The target is a TlpA family protein disulfide reductase from Flavobacterium.

Target sequence: MKRFFLLSLFFVILTSFKTGNNPFDTFVAQNKGKVILVDFWASWCKPCREELKKLPKFKKKFDGKDVVYVYISMDIEDAKWKKAIEEEGLTEDTHFLNYPIKGSEVLKGQSVGAIPRYMIIDKKGKLVNADAPHYGKDLAKEIEKYLAE

Starting binder sequence: SEAEKERKKWKKKVKELIKFVHKLLKKSGFDISKEKMEEIAEEKYKRYEIEEEPAVYLVVYQVLDEYGKDGVVEEIIMKLKKKFKKMKKREAQ

Computed backbone of the complex, before any changes:
Amino acid sequence: MKRFFLLSLFFVILTSFKTGNNPFDTFVAQNKGKVILVDFWASWCKPCREELKKLPKFKKKFDGKDVVYVYISMDIEDAKWKKAIEEEGLTEDTHFLNYPIKGSEVLKGQSVGAIPRYMIIDKKGKLVNADAPHYGKDLAKEIEKYLAE
Amino acid sequence: SEAEKERKKWKKKVKELIKFVHKLLKKSGFDISKEKMEEIAEEKYKRYEIEEEPAVYLVVYQVLDEYGKDGVVEEIIMKLKKKFKKMKKREAQ
């Protein structure tokens, strides 16, 4: 059992190097087989924070489904960012700051001019909707479409 | 009024931050005026009612997105963080 843990850790390190140096692209590669919902927000963005209030109910629709949530923040200061993550109850989810992951191949060619903004990455790790609906029925339908593929 | 005083302070801080970041952008080969960057910051204020620092960060994101130069975003943001810390220290004295 202990020897298998060491081998597993070594394999994960090698896999990360194969996906390049961008940690967002590594996250996408590690979650192939799942639909990824990308949420662009910031701690200071009131309409983003209002949308996040809908998230607990929205997540329940996909309990037990191959859906993963990831949050990319336009925050620069770590303290405000981490405090807002706690306030919104997102500490168990995956988070990135936007500026260190600019240059992602998965998100290549996308300009996020305004937030909130949502994107859908399919089970093959391909960006399939770069301007998805806000949390609600229409977004759920989009995710269900890609779950069925 | 107090609201007018706060807006004047906001504009003054934004101008100082933009002057700093404009020098960085010019050195990196961007041809954008300080006046255009100030206009973008005002648009972000109107949209989000945000403080000067996040407004200027959004200016940087928009300018670099428009010019397609993602490779310098982190460097410029980190230098701008240092500048803002200096400004906060100066105000606290």

All structures and binding effects described here are computed predictions, not measurements.

With the starting binder as the reference, what does Lys85Glu do?

Prediction: Binding is essentially unchanged. Neither side chain at this helix 4 position keeps a contact with the target, which probably explains why reversing the charge matters so little. The change is not kept.

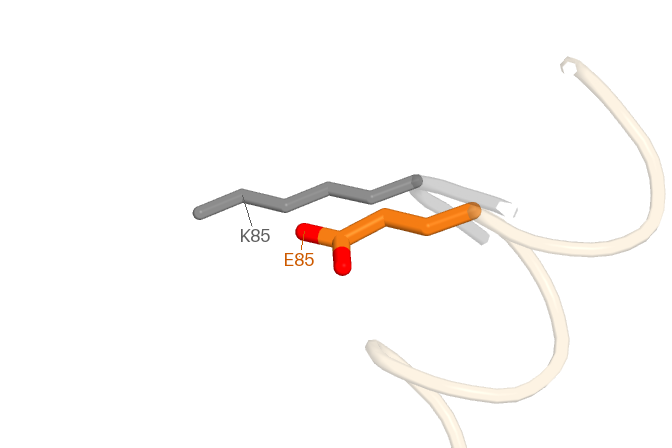
Lys85Glu, with the old side chain gray and the new one orange; target residues, blue in close-ups, are too distant to appear. Throughout, dashed lines are the polar contacts of just the one model drawn; the text goes by what most predictions agree on, which may be fewer bonds.

What happens with Pro54Trp, in the binder's helix 3?

Prediction: Modelled affinity is much lower. Proline rests against target Trp44, while tryptophan also reaches target Asp75 and Ile76. Despite the added contacts, the large ring may fit poorly in a spot suited to compact proline.

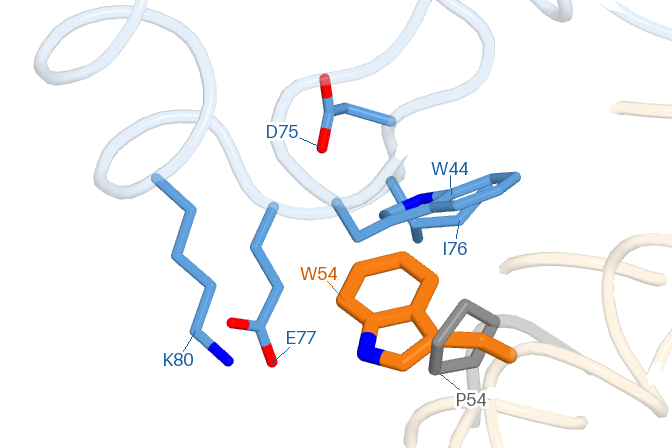
Pro54Trp with target Trp44, Asp75, Ile76, Glu77 and Lys80.

How does the loop change Glu51Asn fare?

Prediction: Expected binding stays about level, and the reference stands. Neither residue engages the target steadily here, so removing the charge appears to cost little.

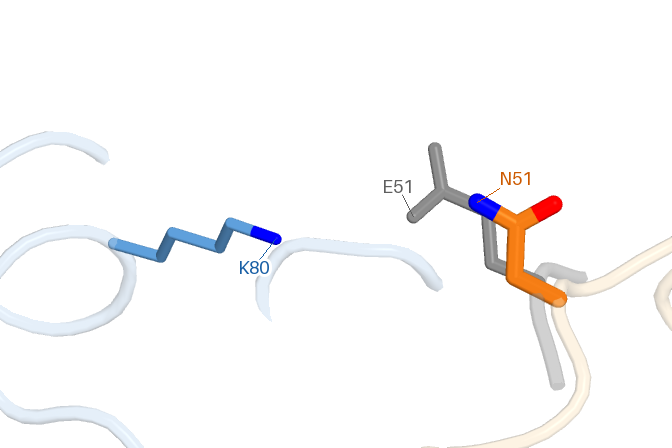
Glu51Asn with target Lys80.

What follows from Lys81Glu, in helix 4?

Prediction: This mutant is a poorer predicted binder. Both side chains lie against target Ile76, so the contacts do not explain the loss. Repulsion from nearby target Glu77 is one possibility.

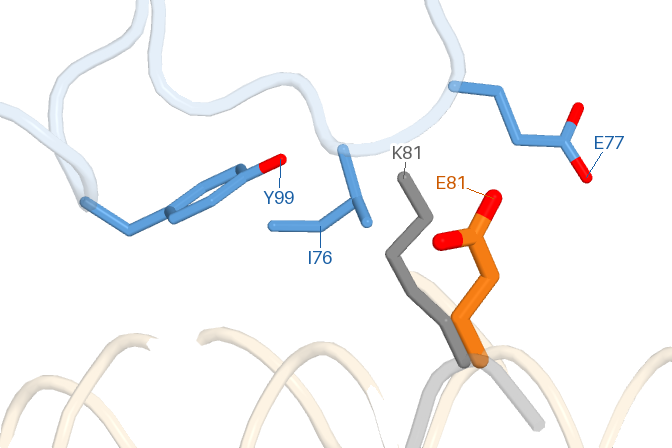
Lys81Glu with target Ile76, Glu77 and Tyr99.

What if Pro54Trp is paired with Tyr61Ile?

Prediction: Computed binding is greatly reduced. The tryptophan spreads from target Trp44 to Asp75, Ile76 and Glu77. Binder Tyr61, in helix 3, lies against target Met74, Asn98 and Tyr99 and hydrogen-bonds to the Tyr99 backbone; isoleucine only grazes them. Since Pro54Trp is already very costly alone, the isoleucine's share is unclear.

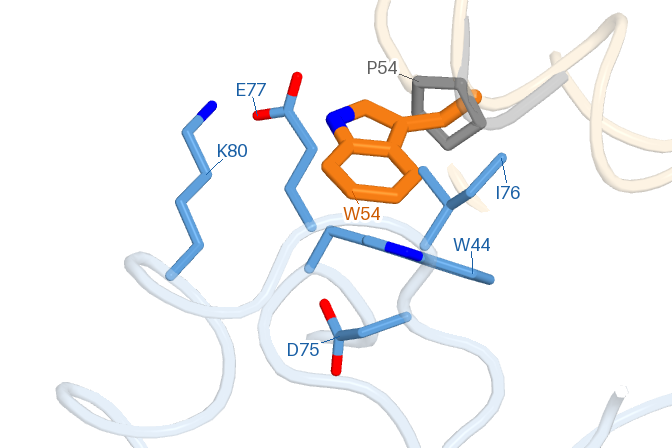
Pro54Trp in the double mutant, with target Trp44, Asp75, Ile76, Glu77 and Lys80.

How do Tyr48Phe and Glu74Asp do together?

Prediction: Expected affinity drops sharply, and the mutant cannot be placed reliably on the target. Binder Tyr48, in helix 2, touches target Trp44, Cys45 and Ile115 and hydrogen-bonds to the Ile115 backbone, while binder Glu74 meets target Tyr99. Losing the hydroxyl, shortening the acid, or both could be responsible.

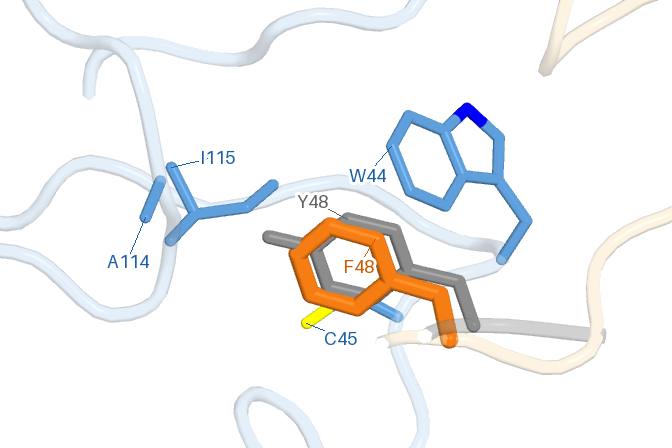
Tyr48Phe with target Trp44, Cys45, Ala114 and Ile115.

What does Ile77Glu do in helix 4?

Prediction: The mutant is a far poorer predicted binder, with no dependable bound arrangement. Isoleucine sits against target Ile76 and Tyr99, and a carboxylate probably pays heavily for shedding water beside these largely nonpolar side chains.

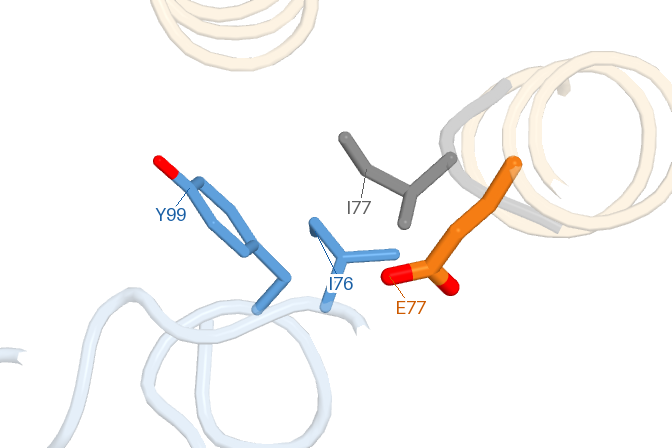
Ile77Glu with target Ile76 and Tyr99.

What does Ile77Ala do at the same position?

Prediction: Modelled binding is greatly improved, and this mutant becomes the reference. Alanine keeps the contact with target Tyr99 but leaves Ile76. Binder Glu51 gains a salt bridge to target Lys80, and binder Glu53 meets target Ile76 and Glu77. Meanwhile, binder Lys44 loses its hydrogen bond to target Gly113, and binder Tyr61 parts from target Tyr99. The smaller side chain seems to let the binder settle differently.

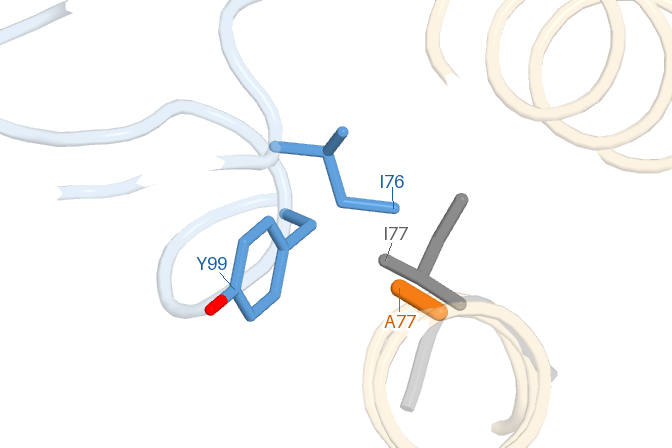
Ile77Ala with target Ile76 and Tyr99.

Against this reference, how do Tyr48Val and Tyr61Met fare together?

Prediction: Computed affinity is far lower, and the binder's placement becomes uncertain. Valine cannot reproduce the reach or hydroxyl of Tyr48 at target Trp44 and Ile115, while methionine replaces a ring touching target Met74, Lys102 and Val112. Either loss could contribute.

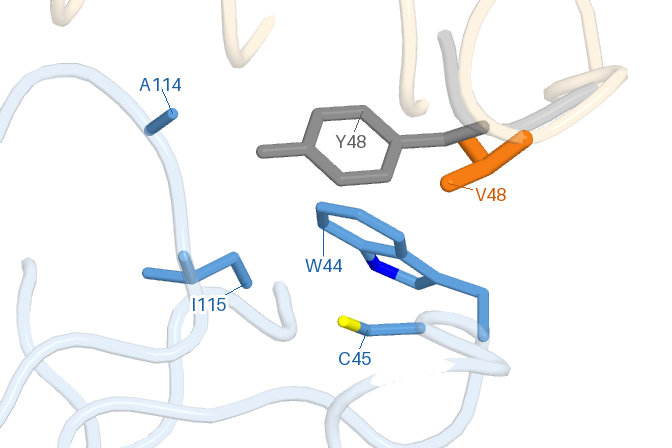
Tyr48Val, laid onto the reference's pose, with target Trp44, Cys45, Ala114 and Ile115.

What is the effect of Leu58Tyr, in helix 3?

Prediction: Expected binding is reduced. Like leucine, tyrosine contacts target Trp44 and Met74, and it adds a hydrogen bond to the target's Gly113 backbone. Binder Lys44 and Tyr61 also gain bonds to the target backbone. The larger, more polar ring may cost more in fit than these bonds repay.

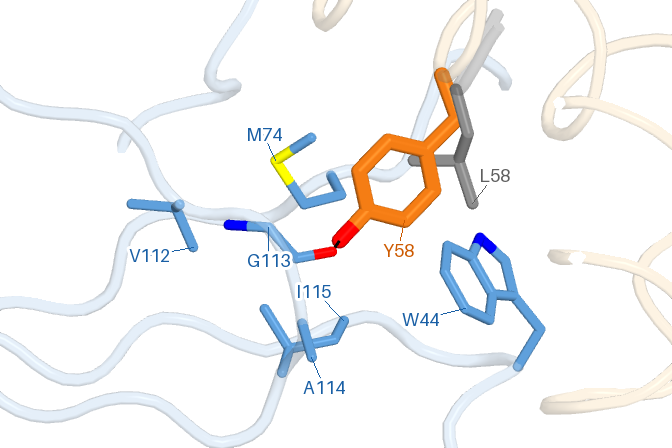
Leu58Tyr with target Trp44, Met74 and Val112 through Ile115.

What happens in the loop with Glu51Trp?

Prediction: This is a much poorer predicted binder. Tryptophan leans on target Trp44 and Lys80 but gives up glutamate's salt bridge to Lys80. That bridge was absent when asparagine was tolerated here, so its loss, the added bulk, or both may explain the difference.

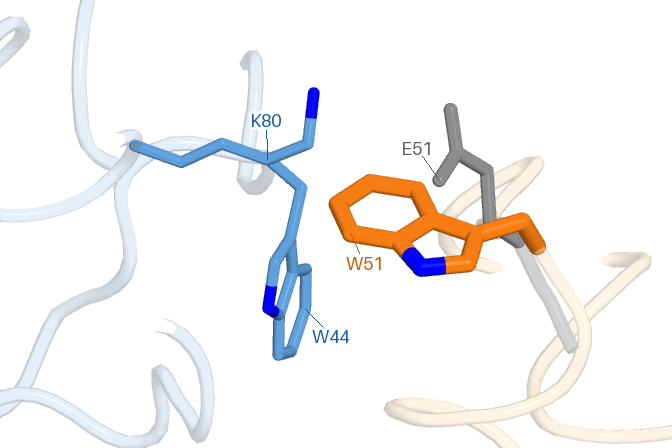
Glu51Trp with target Trp44 and Lys80.

How does Tyr48Glu fare on its own?

Prediction: Modelled binding falls steeply, and no trustworthy complex emerges. This single change points to the importance of binder Tyr48: glutamate presumably cannot both cover target Trp44 and Ile115 and preserve the hydrogen bond to the Ile115 backbone.

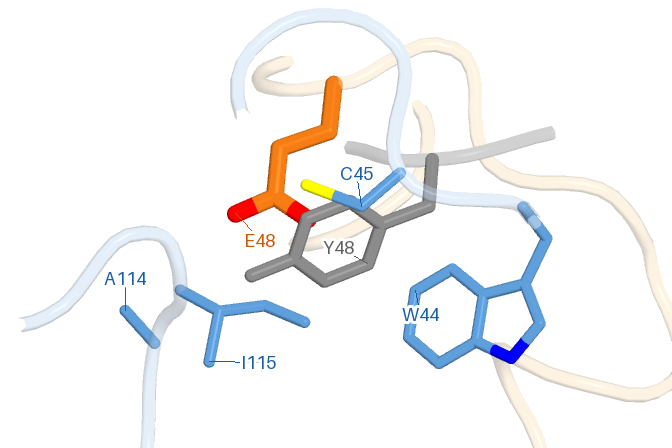
Tyr48Glu with target Trp44, Cys45, Ala114 and Ile115.

What comes of Ala77Leu?

Prediction: Computed affinity is lower. Leucine touches target Ile76 as well as Tyr99, much as isoleucine did. Binder Tyr61 returns to target Tyr99, while binder Glu51 and Glu53 lose the contacts gained with alanine. This reversal suggests that small size is what suits position 77.

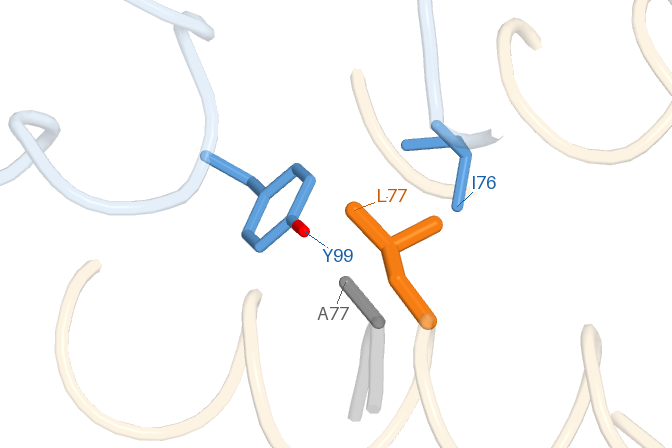
Ala77Leu with target Ile76 and Tyr99.

What does Tyr57Gln do in helix 3?

Prediction: Expected binding is strongly reduced. Tyrosine spans target Met74, Ile76 and Tyr99 and hydrogen-bonds to target Asn98, whereas glutamine retains only Ile76. Among other shifts, binder Glu51 loses its salt bridge and binder Leu80 leaves target Ile76. Hydrogen bonds regained elsewhere apparently cannot replace the ring's broad coverage.

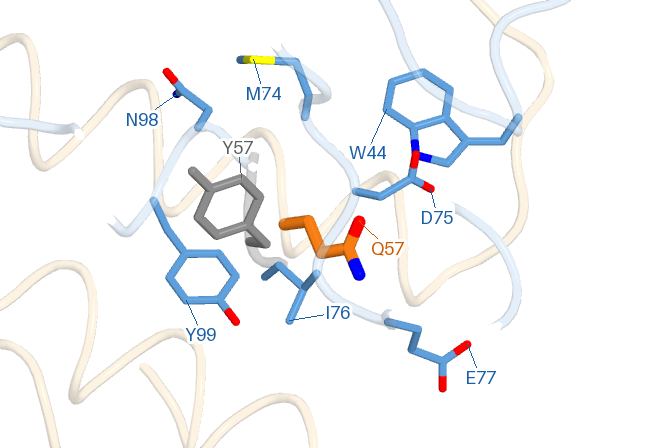
Tyr57Gln with target residues including Met74, Ile76, Asn98 and Tyr99.

How does Val73Leu fare in helix 4?

Prediction: Modelled affinity is higher, so Leu73 joins Ala77 in the reference. Both valine and leucine contact target Tyr99 and Lys102, but the longer leucine may fill that space better. Binder Tyr61 also gains a hydrogen bond to the target's Val112 backbone, and binder Lys81 forms a salt bridge with target Asp78.

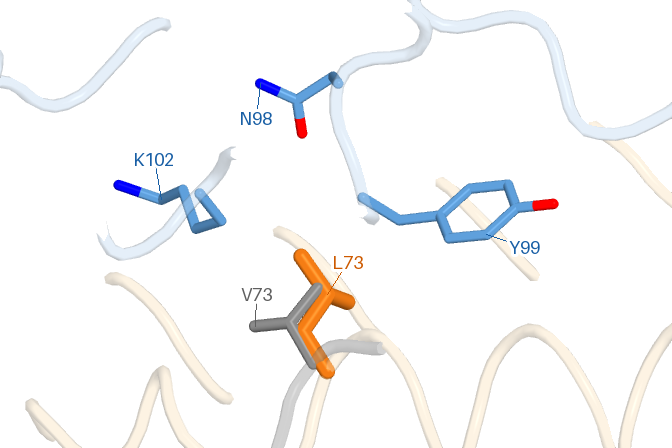
Val73Leu with target Asn98, Tyr99 and Lys102.

What if Leu58Lys and Phe84Tyr are combined?

Prediction: The mutant is a far poorer predicted binder, and its position on the target is unresolved. Binder Leu58 lies against target Trp44 and Met74, while binder Phe84, in helix 4, only brushes target Glu77. A charge on the nonpolar patch is a plausible cause, though neither change is tested alone.

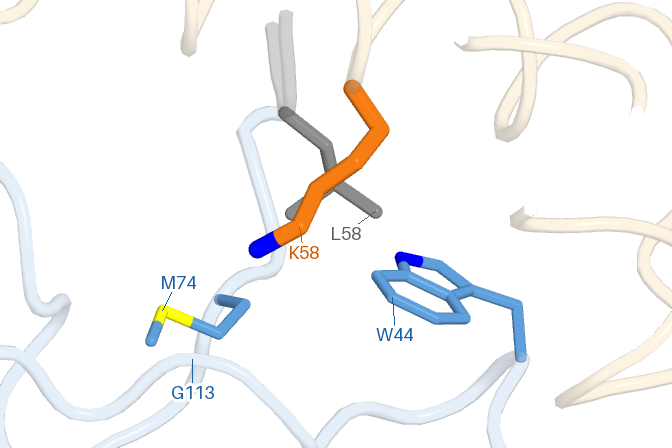
Leu58Lys with target Trp44, Met74 and Gly113.

What results from Ile50Ala together with Tyr61Asp?

Prediction: Computed binding is about the same, and neither change is kept. Alanine gives up the loop isoleucine's contact with target Trp44. Aspartate trades tyrosine's packing and its bond to target Val112 for a hydrogen bond to target Asn98 and a salt bridge to target Lys102. These polar contacts may offset the losses, but the two changes cannot be separated.

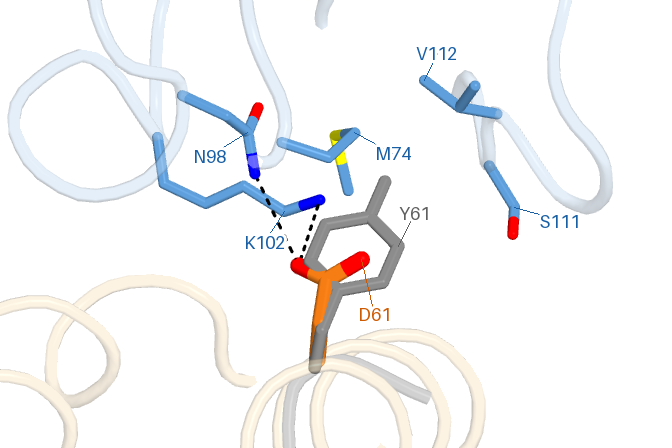
Tyr61Asp with target Met74, Asn98, Lys102, Ser111 and Val112.

How do Phe30Val and Phe84Ile do together?

Prediction: This mutant is a better predicted binder, and both changes enter the reference. Binder position 30, in a loop, has no lasting target contact with either side chain. Ile84 settles against target Ile76 and Glu77, where phenylalanine only skimmed Glu77. Binder Lys88 gains a salt bridge to that glutamate, although binder Glu51 brings a like charge near it and binder Glu53 loses its packing. A closer fit at position 84 is plausible, but Val30 may contribute indirectly.

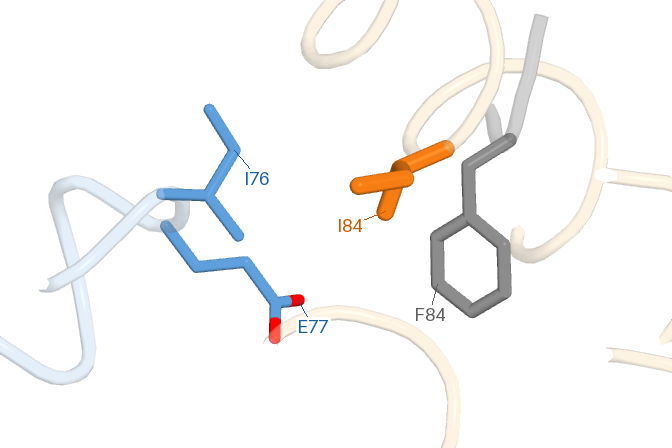
Phe84Ile with target Ile76 and Glu77.

The best design overall carries Phe30Val, Val73Leu, Ile77Ala and Phe84Ile. It is a far better predicted binder than the start, and its interface is modelled with confidence.

Final sequence: SEAEKERKKWKKKVKELIKFVHKLLKKSGVDISKEKMEEIAEEKYKRYEIEEEPAVYLVVYQVLDEYGKDGVLEEIAMKLKKKIKKMKKREAQ

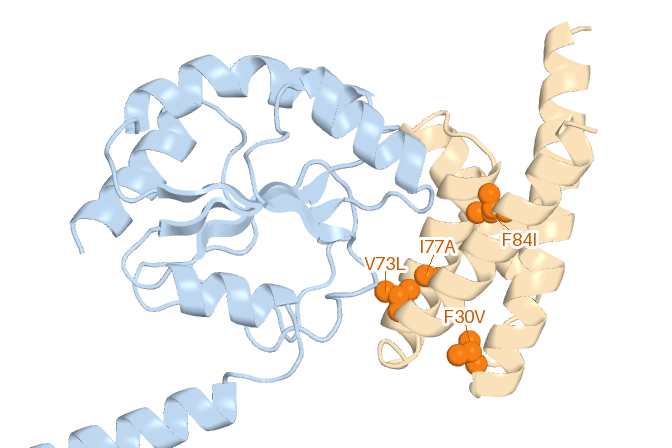
The final complex, with the target pale blue, the binder pale orange and side chains that differ from the start as orange spheres.

Against this target, the predictions favor two tyrosines on the binder: Tyr48, covering target Trp44 and bonding to the Ile115 backbone, and Tyr57, spanning target Met74, Ile76 and Tyr99. Beside target Trp44, they prefer the binder's compact Pro54 and nonpolar Leu58. Along binder helix 4, they favor small alanine at 77, leucine at 73 and, at least alongside Val30, isoleucine at 84.

Complementary charges surround this core in the model, with binder Glu51, Asp70, Lys81 and Lys88 facing target Lys80, Lys102, Asp78 and Glu77, respectively. Binder position 61 appears more adaptable, accepting aspartate when paired with Ala50. The predictions argue against large rings at binder positions 51, 54 and 58, glutamate at 48, 77 or 81, a bulkier side chain at 77, and giving up the ring at 57.